The target was a DUF1311 domain-containing protein from Comamonadaceae.

Target sequence: MTSFAACASAASPPASISPYALREECSAFSQAGMHDCLAKKAASSQKELRQAEERATDTLSKWDEDGKYVSQSKSRLATSIKDFSKYRDTQCDFQASLSGGGAGNSREIGRLACVSELNYVRARQLLEAVNDLPLK

Starting nanobody, numbered sequentially along the chain: QVQLVESGGGLVQAGGTLKLSCAASGSISRFLIMAWYRQAPGKQRELVASISFLGSTMYADSVKGRFTISKDNAENTLYLRMNSLKPEDTAVYYCKATEFGIFGSLSYWGQGTQVTVSS

In silico complex, binder last:
Amino acid sequence: MTSFAACASAASPPASISPYALREECSAFSQAGMHDCLAKKAASSQKELRQAEERATDTLSKWDEDGKYVSQSKSRLATSIKDFSKYRDTQCDFQASLSGGGAGNSREIGRLACVSELNYVRARQLLEAVNDLPLK
Amino acid sequence: QVQLVESGGGLVQAGGTLKLSCAASGSISRFLIMAWYRQAPGKQRELVASISFLGSTMYADSVKGRFTISKDNAENTLYLRMNSLKPEDTAVYYCKATEFGIFGSLSYWGQGTQVTVSS
């Protein structure tokens, strides 16, 4: 047995680094089952994103700041929400296309995982952005 | 670099209740998803339940209605309350936490806690 430093290099980071983290959660199923699991994740992630967007907007309405700046930030957030939705959809269509002529559900599984991850990350980012604002 | 430590496993009679805890060495509010998995002898590890950053939950069909996943960000702890336990629930239960990475997600696993349900 040869152990050409491969074990050391392989052991340094977690073995579960993956561009499709939610595929890991859904990985115990067949491709059809994985698709169904990820479809539920995508739907749940959209709901959580909407909730985060509403909470961020509500937090801005309570921000202890001059109304002019509160209104400006709410307008910027509204634009950012629209731009994120467009970015997410085009990015995940692009990422799904990298499966090429893949068989079965590979392309759609990739798209659903991408949508879900971007939504969860965005939801957290929005809430963190407004978390420390001084409130009225 | 985050450590996860499960506790609360043990031997219990069918129909009984257990509560598993997973204590994290750091803040759990950073994780996009936390989850419980289980692995029975000779079987593949399977998802039991998961909870998202904002609290949305999913359950395996075999445990839905009997198990409840929850977390406490202040205590940096993930929980699994298991009611109406069956011998089929006998397994090592693992805690998993996932955070976002630039080119993928980082997942951290605990070492597991044994749950044994006797008939």

All structures and effects reported here are computational predictions, and none has been measured experimentally.

Predicted affinity for the target after S52→A + S56→T + S105→G was greatly improved. In CDR2, A52 gave up serine's hydrogen bond to target E48 but rested against E48 and Y120. T56 kept its hydrogen bonding to E48 and, with an added methyl group, also lay against target S44, K47 and E48. In CDR3, G105 retained the backbone hydrogen bond to target S18. Closer packing around E48 may have contributed, although no substitution was tested alone. This mutant became the running best.

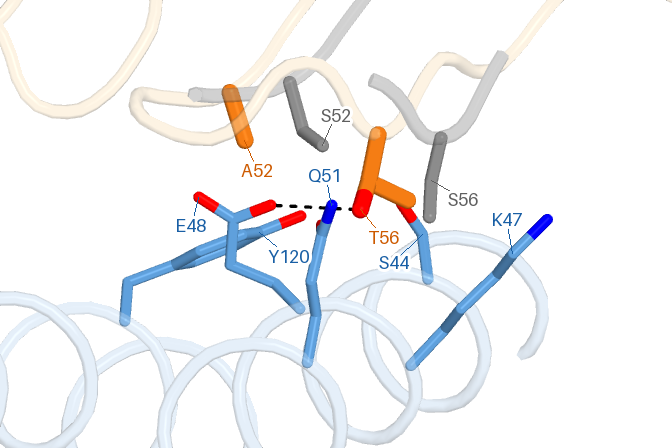
S56→T and S52→A near target S44, K47, E48 and Y120, with old side chains in gray, new ones in orange and target residues in blue. Throughout, dashed lines are the polar contacts of just the one model drawn; the discussion ignores those that don't recur across predictions.

Modelling T56→D + T98→S + G104→L suggested much poorer binding. D56 formed a hydrogen bond to target S44 but lost the side-chain bond to E48, and it placed a negative charge beside that glutamate, a plausible source of repulsion. In CDR3, S98 lost a marginal contact with target A21, while L104 reached target I17. The substitutions were discarded.

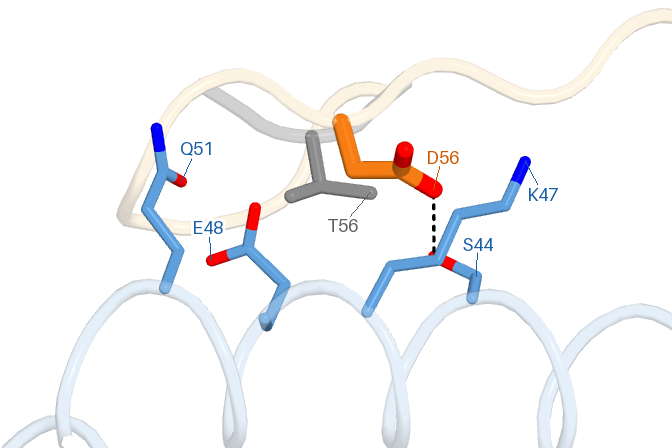
T56→D beside target S44, K47, E48 and Q51.

With R30→S + M58→E + L106→T, predicted affinity was lowered relative to the running best. In CDR1, S30 preserved the backbone hydrogen bond to target R124. E58 in CDR2 gained a salt bridge to target K41 and a hydrogen bond to S44, but lost methionine's contact with C37. In CDR3, T106 only grazed target A15, S16 and I17, which leucine had covered. The new polar bonds may not have repaid the lost nonpolar contact, and the mutant was dropped.

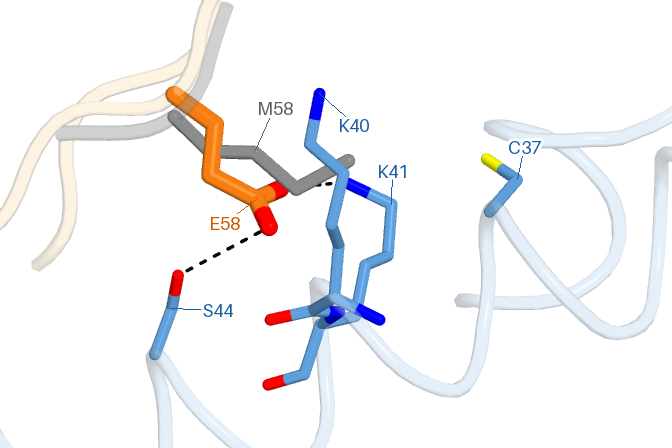
M58→E among target C37, K40, K41 and S44.

Introducing I33→M + M58→L + K96→N gave much looser predicted binding. M33 in CDR1 still met target Y120, but the shorter, branched L58 touched only K41, where methionine had spanned C37, K40 and K41. In CDR3, N96 lost lysine's faint contact with target A21 and E25. The hydrogen bond from framework Y37 to target E25 also disappeared. These scattered losses probably added up, and the running best was retained.

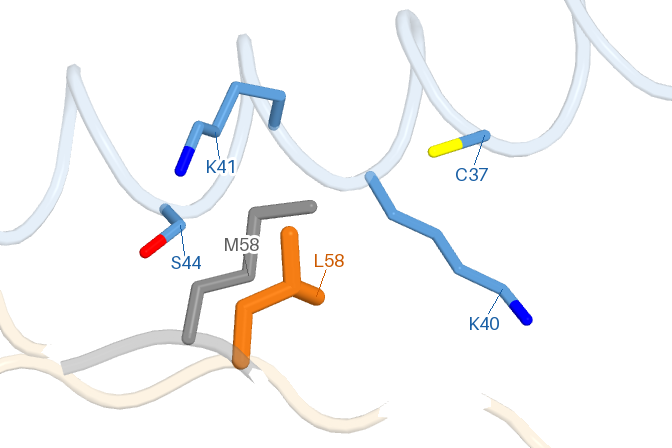
M58→L with target C37, K40, K41 and S44.

Relative to the running best, L54→G + E99→D was predicted to bind better. G54 in CDR2 surrendered leucine's contacts with target E48, Q51, A52, R55 and L127, but its backbone now hydrogen-bonded to R55 as well as E48. In CDR3, D99 formed a salt bridge with target R124, whereas the longer glutamate had had no stable partner. Further salt bridges joined binder R30 to target E128 and binder K96 to target E25. Glycine may have let the loop settle closer to the helix. Both substitutions were carried forward.

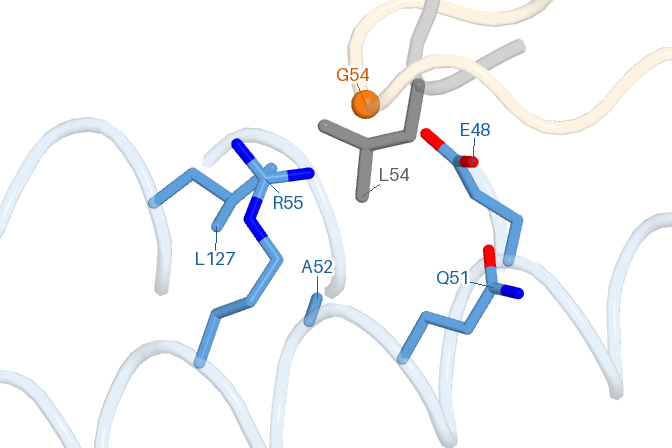
L54→G facing target E48, Q51, A52, R55 and L127.

Computed affinity after G54→L + L106→V was sharply reduced. The restored L54 regained most of its side-chain contacts but lost the backbone hydrogen bond to target R55. The shorter V106 only brushed target I17, and the salt bridge from binder K96 to target E25 was lost. Because D99 remained, the result hinted that G54 had contributed to the preceding gain, though V106 could also have been responsible. Neither change was kept.

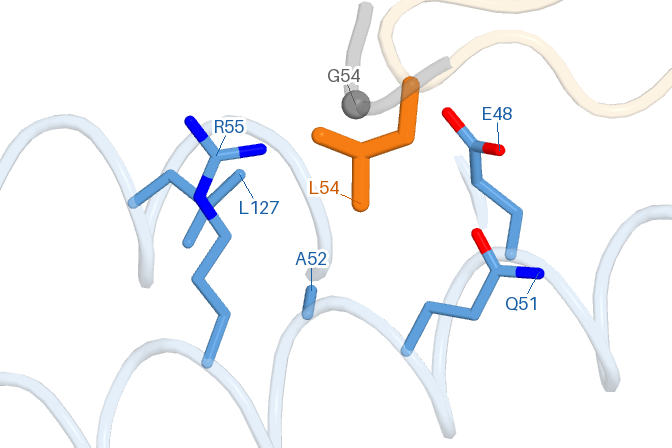
G54→L alongside target E48, Q51, A52, R55 and L127.

Modelling M34→L + T98→L + L106→E suggested better binding. Position 34 in CDR1 made no lasting target contact with either side chain. In CDR3, L98 settled against target A21, a suitable nonpolar partner, where threonine had only skimmed E25. E106 lay against target P14 instead of I17. Binder M58 gained contact with target S44, while binder R30 lost its salt bridge to E128. The L98 contact offered a plausible, though unisolated, explanation, and this mutant became the running best.

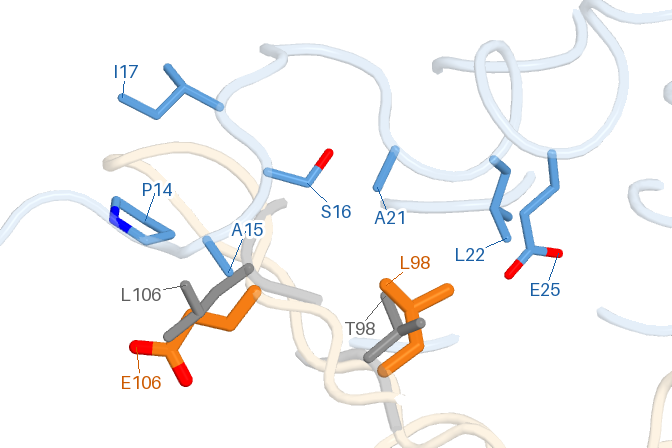
L106→E and T98→L near target P14, I17, A21 and E25.

With G54→D + T56→V + F100→V, predicted affinity fell far below that of the running best. The mutant could not be placed reliably on the target, so only the former contacts could be interpreted. F100 in CDR3 had covered target A21, L22, E117, Y120 and V121, a patch probably too broad for valine. V56 lacked the hydroxyl of T56, which had hydrogen-bonded to target E48 and Q51, and D54 would have brought a like charge close to E48. The set was rejected.

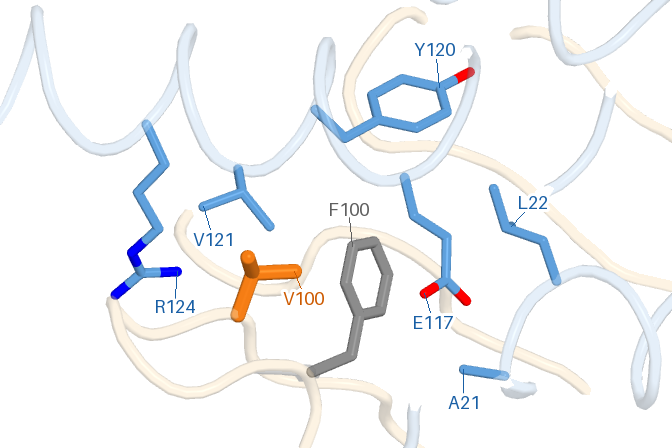
F100→V with target A21, L22, E117, Y120, V121 and R124.

Introducing G54→S + G55→A + F100→I gave looser predicted binding. S54 added a side-chain hydrogen bond to target E48 but lost the backbone bond to R55, and neighbouring A55 in CDR2 remained at the margin of E48. I100 kept contact with target E117 and V121 but no longer reached A21, L22 or Y120. Hydrophobicity alone therefore seemed insufficient to replace the broad ring, although the CDR2 changes may have shared the cost. The running best stood.

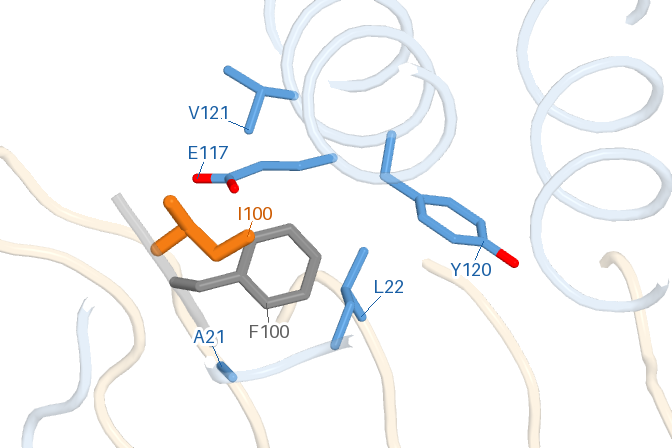
F100→I against target A21, L22, E117, Y120 and V121.

Relative to the running best, R30→W + L32→D + G55→H was expected to bind far worse. No trustworthy model of the complex emerged. L32 in CDR1 had nestled against target Y120, V121 and R124, and an aspartate would probably have been costly to bury there, even near an arginine. W30 and H55 also added rings where the binder had relied on a backbone bond to target R124 and a slight contact with E48, respectively. None was adopted.

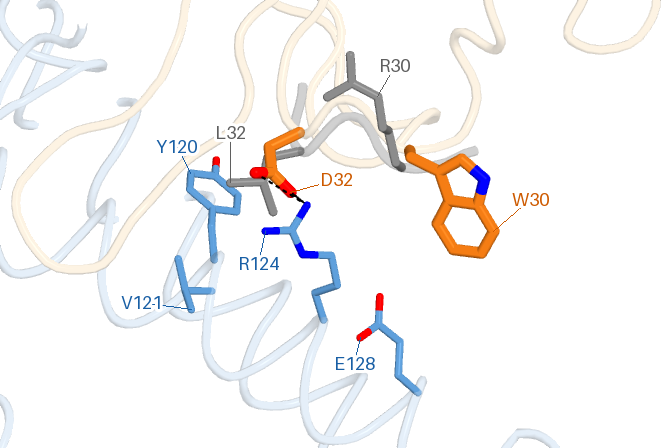
L32→D and R30→W near target Y120, V121, R124 and E128.

Predicted affinity after G55→W + F100→E was greatly reduced. The binding arrangement was again uncertain. E100 would have replaced the aromatic ring with a charge on a largely nonpolar patch, next to the like-charged target E117. W55 may also have crowded the CDR2 turn beside target E48. The two effects could not be separated, and both substitutions were set aside.

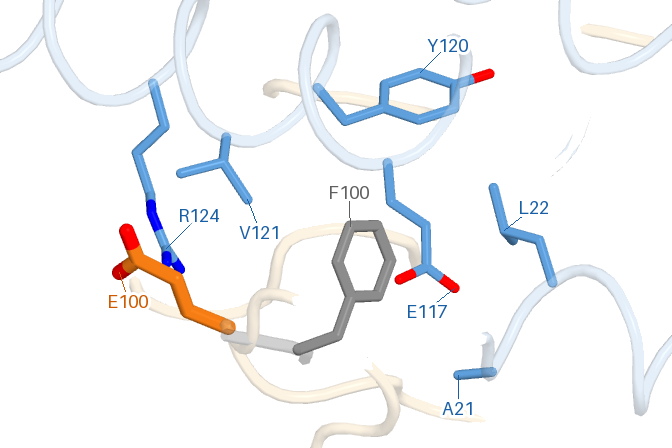
F100→E laid onto the earlier design's pose, with target A21, L22, E117, Y120 and V121.

Modelling R30→T + L32→G + F53→E suggested much poorer binding. T30 kept the backbone hydrogen bond to target R124, but G32 lost leucine's contacts with Y120, V121 and R124. In CDR2, E53 formed a salt bridge with target R124 while losing phenylalanine's contacts with L127 and E128. The new charge pair apparently did not compensate for uncovering this stretch of helix, and the running best was unchanged.

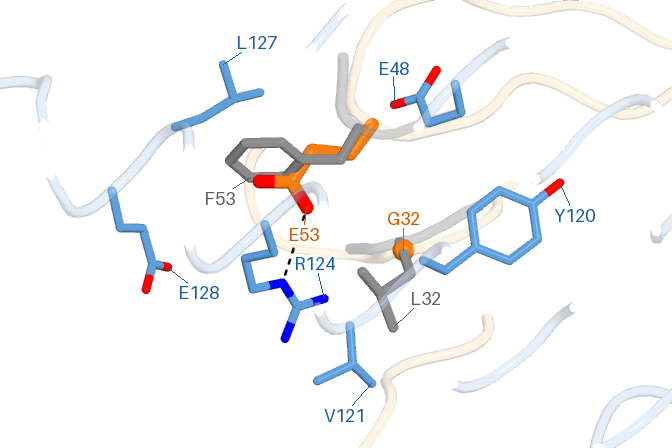
F53→E and L32→G along target Y120, V121, R124, L127 and E128.

With I33→P + F100→D + G105→K, computed affinity was substantially lowered. The position of the binder could not be established with confidence. Proline could have distorted CDR1 where I33 had touched target Y120, and D100 brought a short, acidic side chain to the patch phenylalanine had filled. K105 added bulk where the binder backbone had paired with target S18. Any of these could have mattered, and the mutant was discarded.

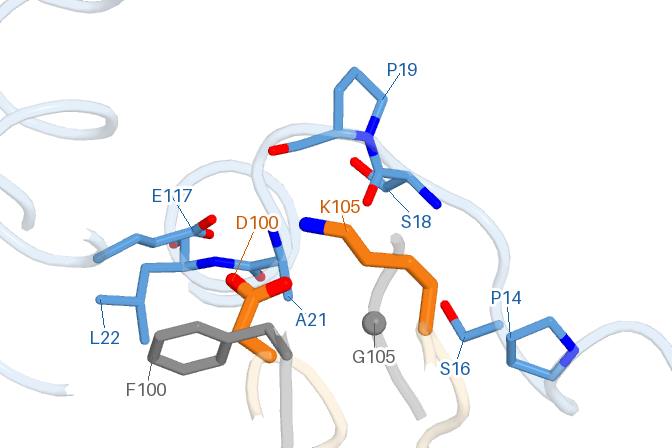
F100→D and G105→K laid onto the earlier design's pose, near target S18, A21, L22 and E117.

Introducing L32→F + A52→T + S107→G gave far looser predicted binding. No dependable complex was obtained. Binder L32 and A52 had both touched target Y120, so enlarging them together may have overfilled the space around that ring. S107 in CDR3 had been only loosely associated with target A15 and S16, making its replacement a less obvious cause. These changes were not retained.

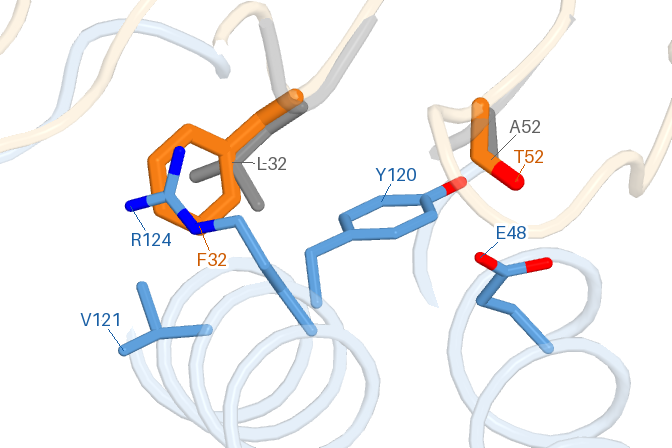
L32→F and A52→T laid onto the earlier design's pose, around target E48, Y120, V121 and R124.

Relative to the running best, G101→T + F103→H was predicted to bind about the same. Neither CDR3 position had held a persistent target contact. T101 still made none, and H103 only just reached target I17. This part of the loop appeared to tolerate change because it lay mostly outside the interface. The running best was kept.

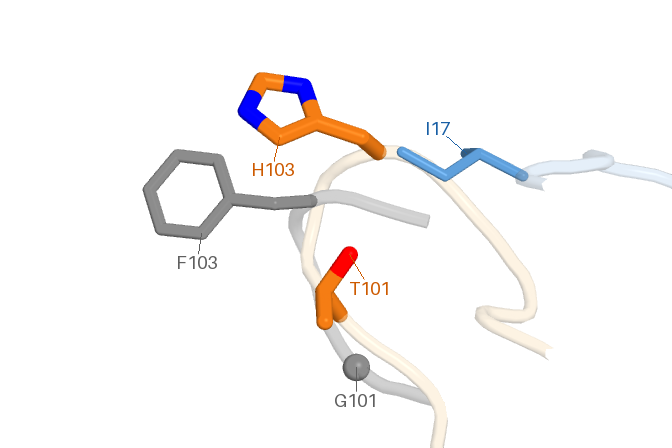
F103→H and G101→T with target I17, the old binder laid onto the new pose.

Predicted affinity after G54→L + T56→S was markedly reduced. L54 again traded the backbone hydrogen bond to target R55 for side-chain contacts. S56 still bonded to target E48 but lost the contact with K47 and the hydrogen bond to Q51. Both substitutions restored starting residues, and the result supported glycine and threonine as a pair without apportioning the effect. The mutant was rejected.

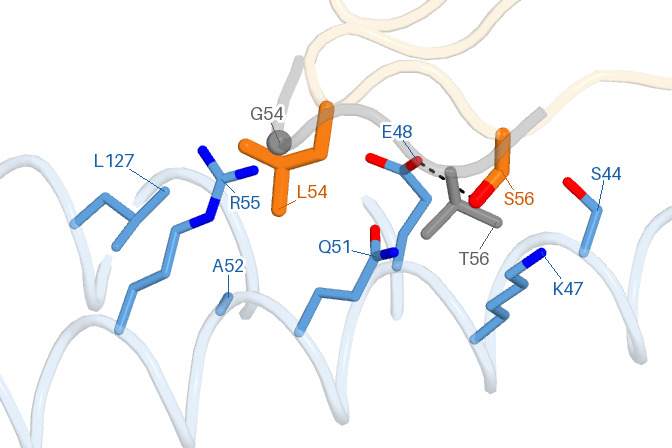
T56→S and G54→L beside target K47, E48, Q51, R55 and L127.

The best design overall carried M34→L + S52→A + L54→G + S56→T + T98→L + E99→D + S105→G + L106→E. It was predicted to bind far better than the starting nanobody, and its interface was modelled with confidence.

Final sequence: QVQLVESGGGLVQAGGTLKLSCAASGSISRFLILAWYRQAPGKQRELVASIAFGGTTMYADSVKGRFTISKDNAENTLYLRMNSLKPEDTAVYYCKALDFGIFGGESYWGQGTQVTVSS

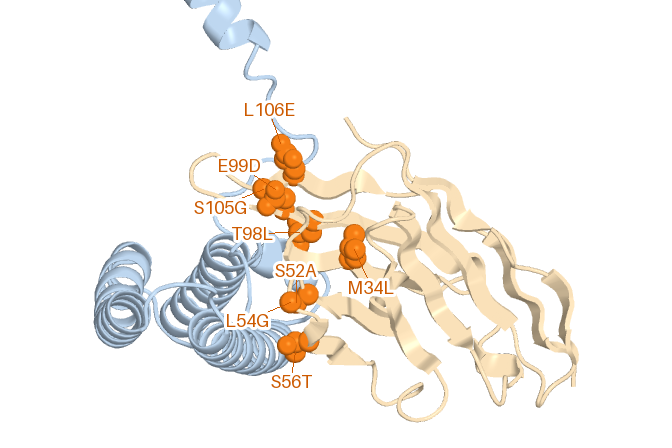
The final complex, with the target in pale blue, the binder in pale orange and side chains differing from the start as orange spheres.

Because substitutions were made in groups, the preferences at individual positions remained inferences. The predictions favored nonpolar side chains of matched size on the target surface formed by A21, L22, Y120, V121, R124 and L127: phenylalanine at binder positions 53 and 100, leucine at 32 and 98, and isoleucine at 33. Around target E48, they favored a compact CDR2, with alanine at 52, glycine at 54 for backbone bonding to E48 and R55, and threonine at 56 for both hydrogen bonding and packing. A long, flexible methionine at 58 suited target K40, K41 and S44.

The favored polar anchors were binder D99 with target R124, binder K96 and Y37 with target E25, and the backbones of binder 30 and 105 with target R124 and S18, respectively. Binder positions 101 and 103 appeared permissive. The predictions argued against shrinking or charging F100, resizing L32, adding side chains at 54 or 55, placing acids beside target E48, and trading established nonpolar contacts for a salt bridge.